# Reading an Interface: A Nanobody on a RelE/ParE Family Toxin

An exposed tryptophan is the most distinctive feature of this site. It offers a binder a broad, flat, greasy surface, but acidic side chains surround it, so a good partner must combine hydrophobic packing with well-placed polar and positive groups. The target is a type II toxin-antitoxin system toxin of the RelE/ParE family, from an unclassified Euryarchaeota; the sequence shown may be one domain of it. The binder is a nanobody, a single antibody domain that makes contact mainly through three loops, CDR1, CDR2 and CDR3. All structures and binding effects described here were calculated, not measured.

Target sequence: MAKPKLLGIDYAAEAAPVLEEWRRSAREGDGKEKRLAKAKLKSLATFETRAWTNPLTAGDPVAKDRWPGILVRDYGDDIPNLFRFELAERWRGYYSLVGEPGGARVWILYLWDHRMYSKQSGYSKK

Starting binder sequence: DVQLVESGGGLVQPGGSLRLSCAASESIFNSLGMAWYRQGPGEQRELVAVIYRNGRIKYADSVKGRFTISRDNAKNMVYLLMSNLRPEDTAVYYCNRNSGGPWGQGTQVTVSS

In silico complex, binder last:
């Protein structure tokens, strides 16, 4: 199967504020804060390069029975697939590759630090 | 691709109402969702409301029950109906499908007695 023509990479409403904060910290943060933000932005840029090369292999597929519950609540059946990728400083991202006329688009749905990732992936109580 | 244009802001008394509008290009509007954000003086931009492509809606706790987001797929428009406005709702309001920019100029909402 041929890889799809990638039309763009976009950030969903939940991921967008995180990216804005990294950009602010990289510009205006103190020494440590600035350094950590730059590392995360560099790792994200590396991911984006991989996604433009081949969005099917840029991240690791996530089986549907392992999709985070909040993702299922937010998007339901609107996304056909889910992939996870790693970033600097133990951050994780999730994206979906969604078809459009003429190709496909990568939607980055979440950017989670280690604490949030552990919370969302490992905690289930009745 | 093409621009986002926010409109409908203005000066309103506490308890009043306003309806904000967002005109978006077809490519932006056909995203997985559209959102409203706001930024008060000296504050960080914050998410106010999301309407997903499938019609699901999420609100920030601070506006839940007072604000209503909606979309008109025929006109590629997103709306934010704001009711029972409070001084703390004063901000520049933006619509977008992504952060990081470019952002539109936004529309100013000022709630003052």
């Amino acid at each position: 199967m041929a890889k799809p023509k990638l039309l763009g990479i976009d950030y969903a409403a939940e991921a967008a504020p995180v990216l804005e904060e990294w950009r602010r910290s990289a510009r205006e943060g103190d020494g440590k804060e600035k350094r950590l933000a730059k590392a995360k932005l560099k790792s994200l840029a590396t991911f984006e390069t991989r996604a433009w090369t081949n969005p099917l292999t840029a991240g690791d597929p996530v089986a549907k029975d392992r999709w985070p519950g909040i993702l299922v609540r937010d998007y339901g059946d609107d996304i056909p697939n889910l992939f996870r990728f790693e970033l600097a400083e133990r951050w994780r991202g999730y994206y979906s590759l969604v078809g459009e006329p003429g190709g496909a688009r990568v939607w980055i749905l979440y950017l989670w630090d280690h604490r949030m990732y552990s919370k969302q992936s490992g905690y289930s109580k009745k | 691709d093409v621009q986002l244009v926010e409109s409908g802001g203005g000066l309103v008394q506490p308890g009043g109402s306003l309806r904000l509008s967002c005109a978006a290009s077809e490519s932006i509007f056909n995203s997985l969702g559209m959102a409203w954000y706001r930024q008060g003086p000296g504050e960080q931009r914050e998410l106010v409301a999301v309407i997903y492509r499938n019609g699901r809606i999420k609100y920030a706790d601070s506006v839940k029950g007072r604000f209503t987001i909606s979309r008109d797929n025929a006109k590629n428009m997103v709306y934010l109906l704001m009711s029972n406005l409070r001084p703390e709702d004063t901000a520049v309001y933006y619509c977008n499908r992504n952060s990081g920019g470019p952002w539109g100029q936004g529309t100013q909402v000022t709630v003052s007695s």

Residues are numbered sequentially along each chain, not by an antibody scheme. The tryptophan is target Trp107. In the starting model, binder Leu32 in CDR1 packed against it and against target Tyr75, Ile79 and Val98. In CDR3, binder Arg97 also packed on Trp107 and formed a salt bridge with target Asp10, although target Arg105 lay close by with the same charge. In CDR2, binder Lys58 paired with target Glu14 and Asp74, while Tyr52, Asn54 and Arg56 reached the stretch from target Arg73 to Asp78.

## CDR1 and CDR2 across the helix end

Trial 1 combined Gly33Arg, Tyr52Phe and Asn54Lys. Here is the takeaway for the three together: binding was predicted to improve greatly, and they entered the working design. Gly33 had made no steady contact, whereas Arg33 packed on target Trp107. Phe52 gave up Tyr52's hydrogen bond to target Glu14 but packed on Tyr75 and Asp78. Lys54 hydrogen-bonded to the backbone of target Asp77, replacing Asn54's contacts with Tyr75 and Asp78. The binder also shifted, bringing Asn30 onto target Pro101 and both Ser31 and the backbone of Leu32 into hydrogen bonds with target Glu100. Positive charge probably suited this acidic surface, but the trial could not divide the credit among the three substitutions.

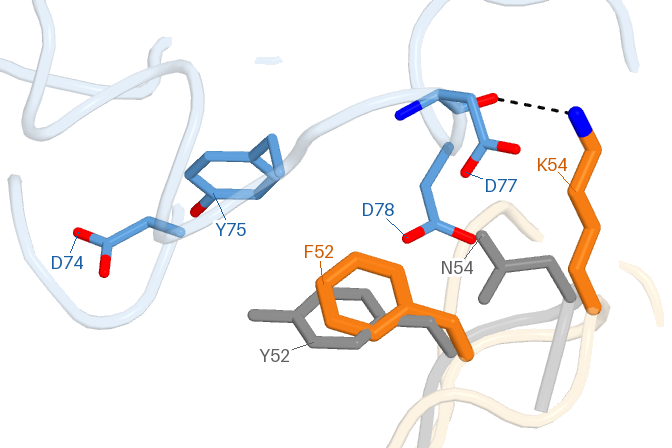
Tyr52Phe and Asn54Lys near target Tyr75, Asp74, Asp77 and Asp78, with the old side chains in gray, the new ones in orange and the target's residues in blue; the old binder is laid onto the new pose. Dashes in these pictures mark polar contacts in a single prediction; the text counts only contacts that most of the models share.

## CDR3 beside target Tyr11

The Ser99Gly variant in trial 2 was built from the working design. Toward the target, it was predicted to be much the stronger binder, and the substitution was kept. Ser99 had only grazed target Tyr11 and Ala16. Gly99 formed a backbone-to-backbone hydrogen bond with Tyr11, and binder Tyr37, in the framework, gained packing on target Ala13. A likely reason is size: glycine has no side chain to hold the two backbones apart.

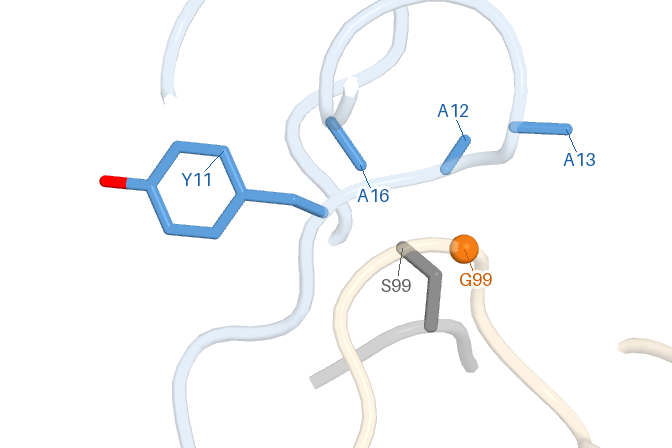
Ser99Gly beside target Tyr11, Ala12, Ala13 and Ala16.

## CDR1 near target Pro101 and Glu100

In trial 3 the binder was altered by Asn30Phe. Its grip on the target was thereby much loosened, according to the model, and Asn30 stayed. Both asparagine and phenylalanine packed on target Pro101, so the larger aromatic ring brought no new partner. Elsewhere, binder Arg56 lost a hydrogen bond to the backbone of target Arg73. That one loss hardly accounts for so large a drop, and the contacts leave the rest unexplained.

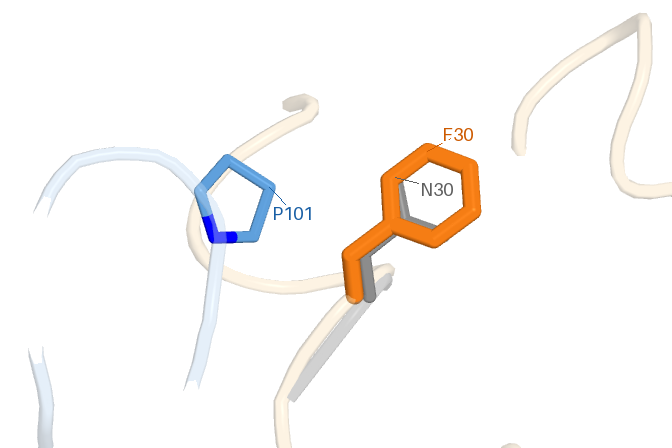
Asn30Phe next to target Pro101.

Trial 4 tested Ser31Thr. According to the prediction, the variant bound the target far worse than the working design, which was left unchanged. Ser31 had hydrogen-bonded to target Glu100; Thr31 merely grazed Glu100 and Trp107. The backbone hydrogen bond from Leu32 to Glu100 vanished too, as did packing by Leu47 on target Ala13 and Arg56's hydrogen bond to the backbone of Arg73. Threonine keeps the hydroxyl group, so its extra methyl group was probably what this snug position could not accommodate.

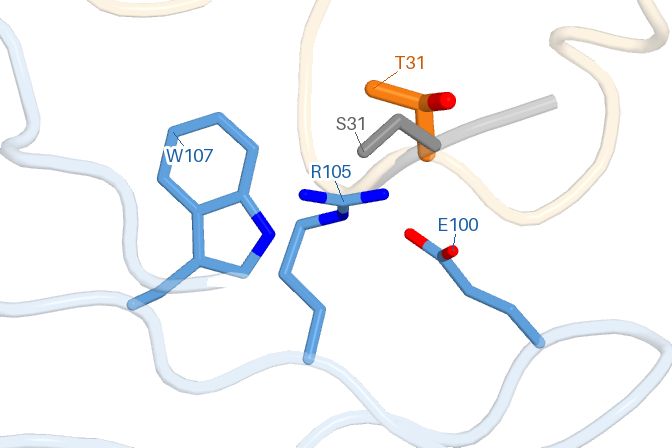
Ser31Thr facing target Glu100, Arg105 and Trp107.

## CDR3 between target Tyr11 and Asp10

Trial 5 introduced Gly100Asn. Once it was in place, the interaction between binder and target was predicted to strengthen plainly, and the substitution joined the working design. Gly100 had little contact with target Tyr11 or Ala16. The side chain of Asn100 hydrogen-bonded to the backbone of Tyr11 and packed against the same residue. The gain plausibly came from a polar side chain where there had been none. Next door, position 99 had favored the opposite change, so neighboring positions can have opposite needs.

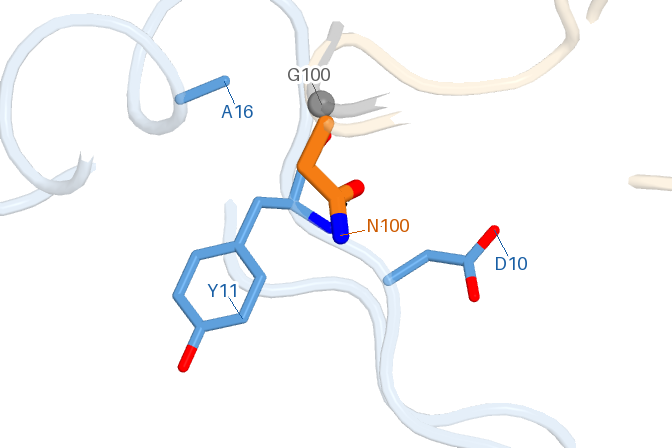
Gly100Asn beside target Asp10, Tyr11 and Ala16.

Trial 6 examined Asn98Ile. From what the model said, it likely diminished binding by a large margin, and Asn98 was retained. Asn98 had packed on target Asp10 and Trp107 while hydrogen-bonding to Asp10. Ile98 kept the packing but lost the hydrogen bond, which its hydrocarbon side chain cannot make. Binder Arg33 gained a salt bridge with target Glu14 and a hydrogen bond to Tyr75, yet these did not compensate. The likely lesson is that the acidic Asp10 needs a polar partner here.

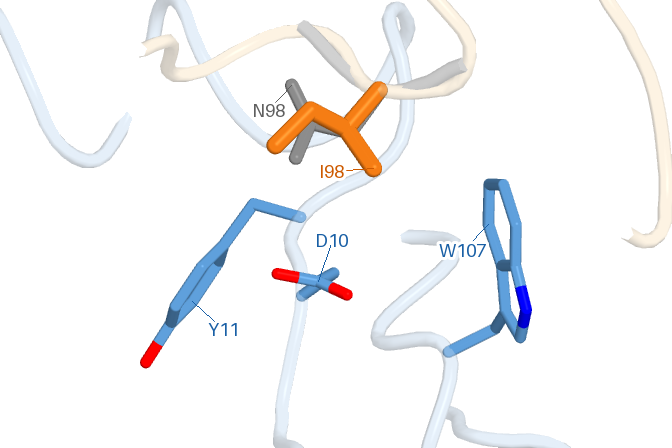
Asn98Ile near target Asp10, Tyr11 and Trp107.

## Leu32 and the CDR2 arginines

Trial 7 combined Leu32Glu, Arg53Tyr and Arg56Tyr. Here is the takeaway for this set: binding was predicted to deteriorate severely, and none of the three was adopted. In the working design, Leu32 packed on target Asp78, Ile79, Val98 and Trp107, and its backbone hydrogen-bonded to Glu100. Arg53 hydrogen-bonded to the backbone of Gly99. Arg56 packed on Tyr75, hydrogen-bonded to the backbone of Asp74 and Tyr75, and formed a salt bridge with Asp78. The variant's placement was too uncertain to read new contacts. Adding a negative charge and removing two positive ones probably suited this acidic surface poorly, but the individual effects could not be separated.

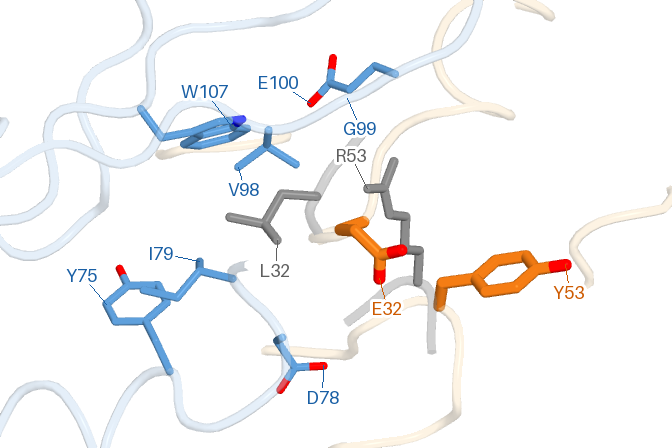
Leu32Glu and Arg53Tyr, laid onto the earlier design's pose, with target Tyr75, Asp78, Ile79, Val98, Gly99, Glu100 and Trp107.

The Leu32Gln variant in trial 8 was built from the working design. Toward the target, it was predicted to be much the weaker binder, so Leu32 remained. This trial isolated the position. Leucine's greasy side chain had sat among Ile79, Val98 and Trp107 of the target; glutamine is similar in length but polar, and probably paid a price for being placed there. No dependable pose emerged to show where Gln32 went.

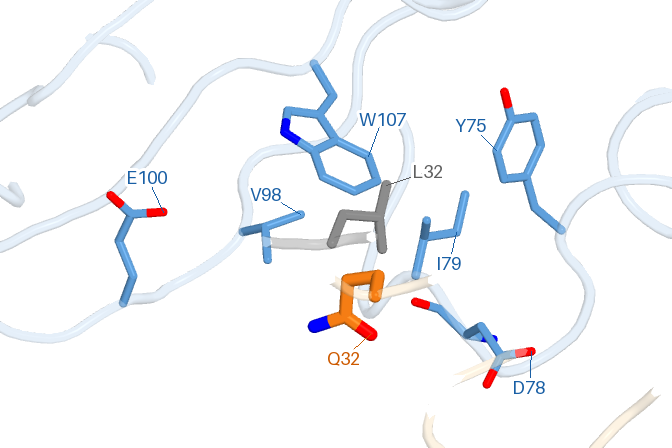
Leu32Gln among target Tyr75, Asp78, Ile79, Val98, Glu100 and Trp107.

## Contacts spanning all three loops

In trial 9 the binder was altered by Arg33Ala, Phe52Tyr and Gly99Ser. Its grip on the target was thereby much loosened, by the model's reckoning, and the working design stood. Arg33 had only brushed its neighbors, and Ala33 had no steady contact. Tyr52 kept packing on target Tyr75 but not Asp78. Ser99 lost the backbone pairing with Tyr11, echoing trial 2 in reverse. Asn30 and Ser31 also lost their contacts with Pro101 and Glu100, while a new salt bridge between binder Lys58 and target Glu14 failed to make up the difference. The loss of the Tyr11 pairing probably contributed, though the three substitutions were not separated.

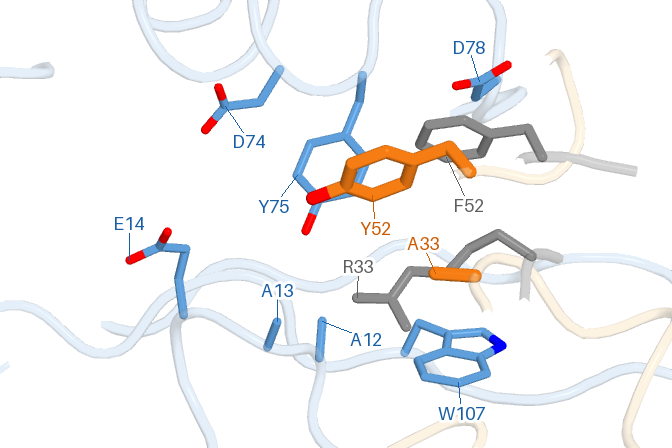
Phe52Tyr and Arg33Ala with target Ala12, Ala13, Glu14, Asp74, Tyr75, Asp78 and Trp107.

Trial 10 joined Ser31Thr, Phe52Thr and Asn98Tyr. According to the prediction, this variant bound the target far worse than the working design, and it was set aside. The original residues supplied the hydrogen bond to target Glu100, the packing on Tyr75 and Asp78, and the hydrogen bond to Asp10, respectively. The new contacts could not be modelled reliably. Ser31Thr had already been harmful alone, so it may explain part of the drop; the shares of the other two remain unknown.

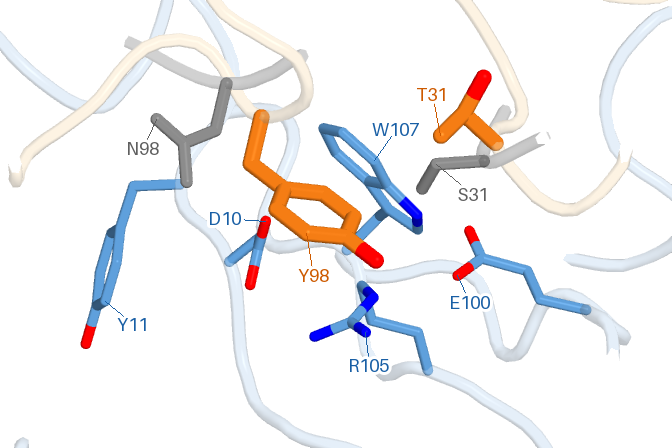
Asn98Tyr and Ser31Thr, laid onto the earlier design's pose, near target Asp10, Tyr11, Glu100, Arg105 and Trp107.

## The Leu32 pocket and the Arg56 anchor

Trial 11 introduced Leu32Ile. Once it was in place, the interaction between binder and target was predicted to weaken greatly, and leucine was kept. Ile32 still packed on target Ile79 and Trp107 and now touched Tyr75, but it lost Asp78, Val98 and the backbone hydrogen bond to Glu100. Hydrogen bonds from Ser31 to Glu100 and from Asn98 to Asp10 disappeared as well. Both residues are hydrophobic and equal in size, so the difference probably lay in shape: isoleucine branches closer to the backbone.

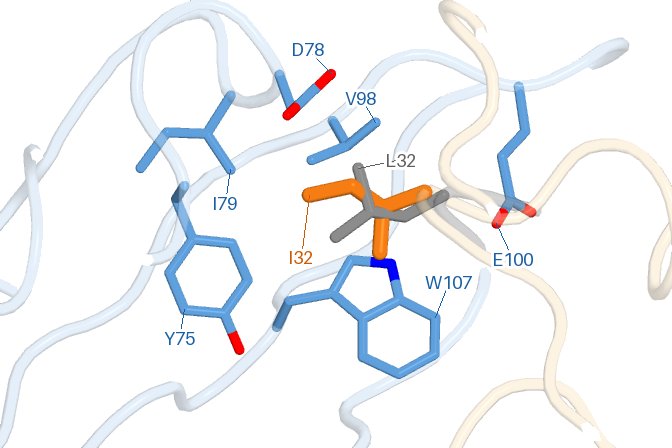
Leu32Ile among target Tyr75, Asp78, Ile79, Val98, Glu100 and Trp107.

Trial 12 examined Arg56Lys. From what the model said, it likely diminished binding, plainly but not drastically, and Arg56 stayed. Lys56 hydrogen-bonded to the backbone of target Arg73 and Asp74 and packed on Asp78, but the salt bridge with Asp78 and the packing on Tyr75 were gone. Lysine preserves the positive charge, so arginine's broader, flatter head group was probably what mattered.

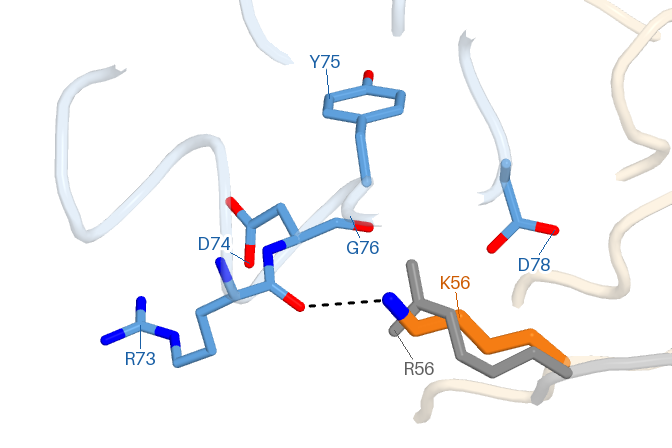
Arg56Lys near target Arg73, Asp74, Tyr75, Gly76 and Asp78.

Trial 13 combined Leu32Pro, Arg97Met and Asn98Ile. Here is the takeaway for the trio: binding was predicted to deteriorate severely, and the working design was unchanged. At stake were Leu32's hydrophobic packing, Arg97's salt bridge with target Asp10 and Asn98's hydrogen bond to that same aspartate. No trustworthy arrangement of the new side chains emerged. Two polar partners of Asp10 had been replaced by hydrophobic residues, a likely handicap, and Asn98Ile had already failed alone; the other contributions stayed entangled.

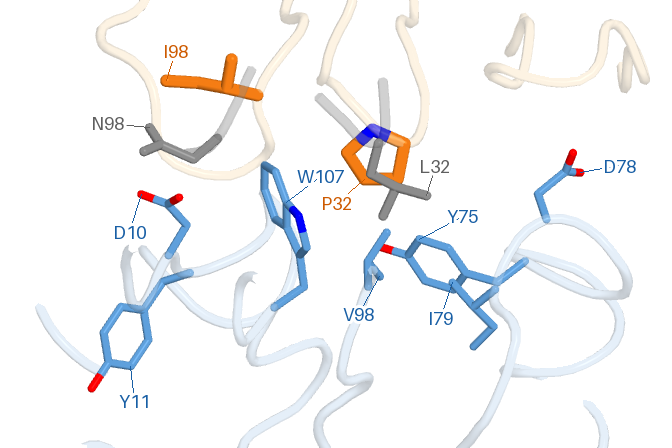
Leu32Pro and Asn98Ile with target Asp10, Tyr11, Tyr75, Asp78, Ile79, Val98 and Trp107.

The Arg56Gly variant in trial 14 was built from the working design. Toward the target, it was predicted to be much the weaker binder, and it was not carried forward. Gly56 kept only a backbone hydrogen bond to target Asp78. Lys54 and Lys58 picked up contacts with Asp78 and the backbone of Arg73, but Ser31 and Leu32 lost their hydrogen bonds to Glu100. Removing the whole charged side chain cost more than shortening its reach to lysine had, which suggests that both charge and shape count here.

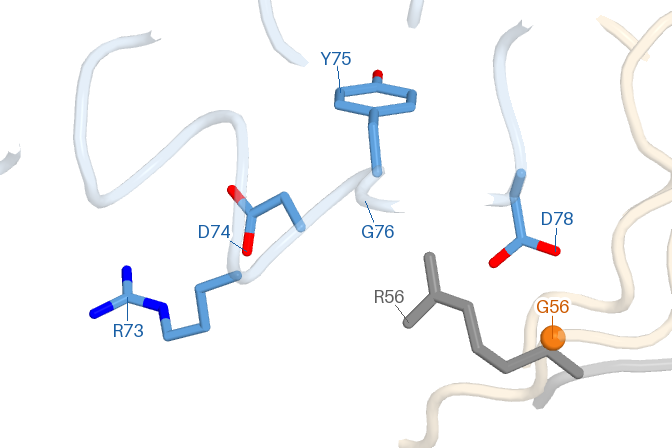
Arg56Gly near target Arg73, Asp74, Tyr75, Gly76 and Asp78.

## Arg97 between target Asp10 and Trp107

In trial 15 the binder was altered by Ser31Pro, Phe52Ile and Arg97Ile. Its grip on the target was thereby much loosened, the model indicated, and all three were dropped. Pro31 has no hydroxyl group to offer target Glu100, Ile52 lacks an aromatic ring for Tyr75, and Ile97 has no charge to pair with Asp10. Each is a plausible handicap, but the uncertain pose did not reveal which mattered most.

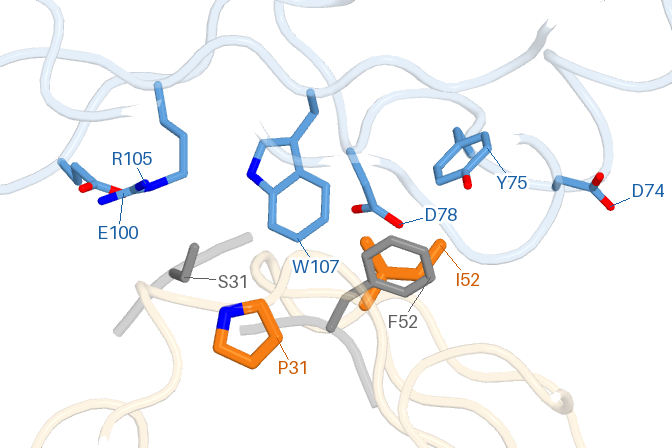
Phe52Ile and Ser31Pro near target Asp74, Tyr75, Asp78, Glu100, Arg105 and Trp107.

Trial 16 tested Arg97Glu. According to the prediction, the variant bound the target far worse than the working design, so Arg97 was kept. Arg97 had paired with target Asp10 and packed on Arg105 and Trp107. Glutamate reversed the charge, probably setting repulsion against Asp10 in place of attraction. Nearby Arg105 might have welcomed a negative group, but any such benefit was evidently not enough. The new side chain had no reliable position.

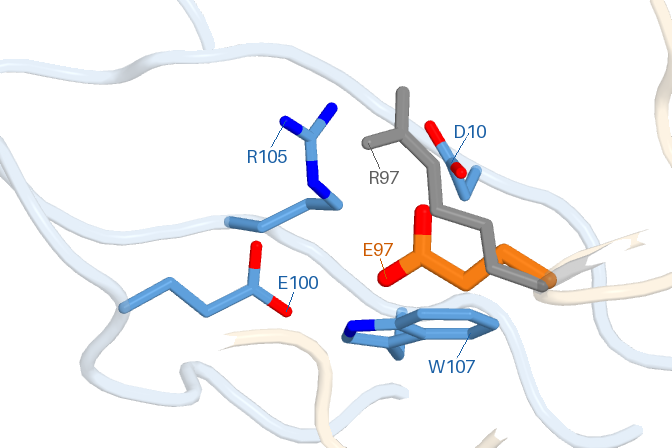
Arg97Glu, laid onto the earlier design's pose, near target Asp10, Glu100, Arg105 and Trp107.

## The complete interface

The best design overall was the one reached in trial 5, carrying Gly33Arg, Tyr52Phe, Asn54Lys, Ser99Gly and Gly100Asn. It was predicted to bind much more strongly than the starting binder.

Final binder sequence: DVQLVESGGGLVQPGGSLRLSCAASESIFNSLRMAWYRQGPGEQRELVAVIFRKGRIKYADSVKGRFTISRDNAKNMVYLLMSNLRPEDTAVYYCNRNGNGPWGQGTQVTVSS

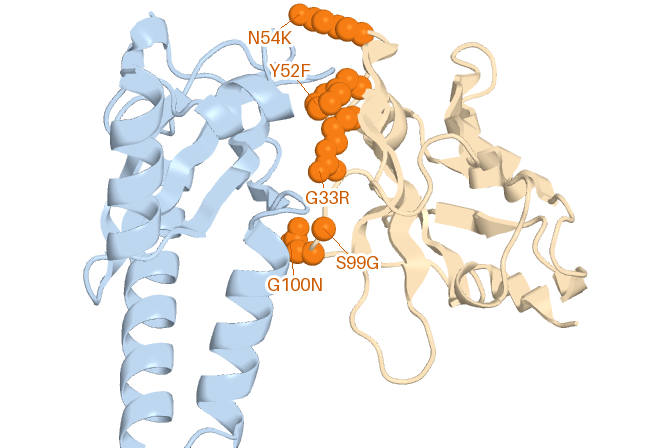
The whole final complex, with the target in pale blue, the binder in pale orange and the side chains that differ from the start shown as orange spheres.

## What this target wants from a binder

The predictions favor leucine at binder position 32, packed among target Asp78, Ile79, Val98 and Trp107. Polar glutamine and even isoleucine fared much worse, so this site appears to demand the right shape as well as hydrophobicity. Beside it, they favor a small serine at 31 for target Glu100, and asparagine rather than phenylalanine at 30.

Around target Asp10, they favor arginine at 97 and asparagine at 98: a positive charge and a polar partner. A negative charge at 97 or a purely hydrophobic side chain at 98 is best avoided. Along target Tyr11, glycine at 99 and asparagine at 100 were each supported by a single substitution.

In CDR2, arginine is favored at 56, with lysine a weaker substitute and glycine much poorer. Phe52 and Lys54 arrived together with Arg33, so their separate values remain uncertain, as does that of Arg53, which was changed only alongside others. The broad guide is to place positive and hydrogen-bonding groups against the acidic rim, save the greasy contact for the surface around Trp107, and be wary of added bulk where the fit is already close.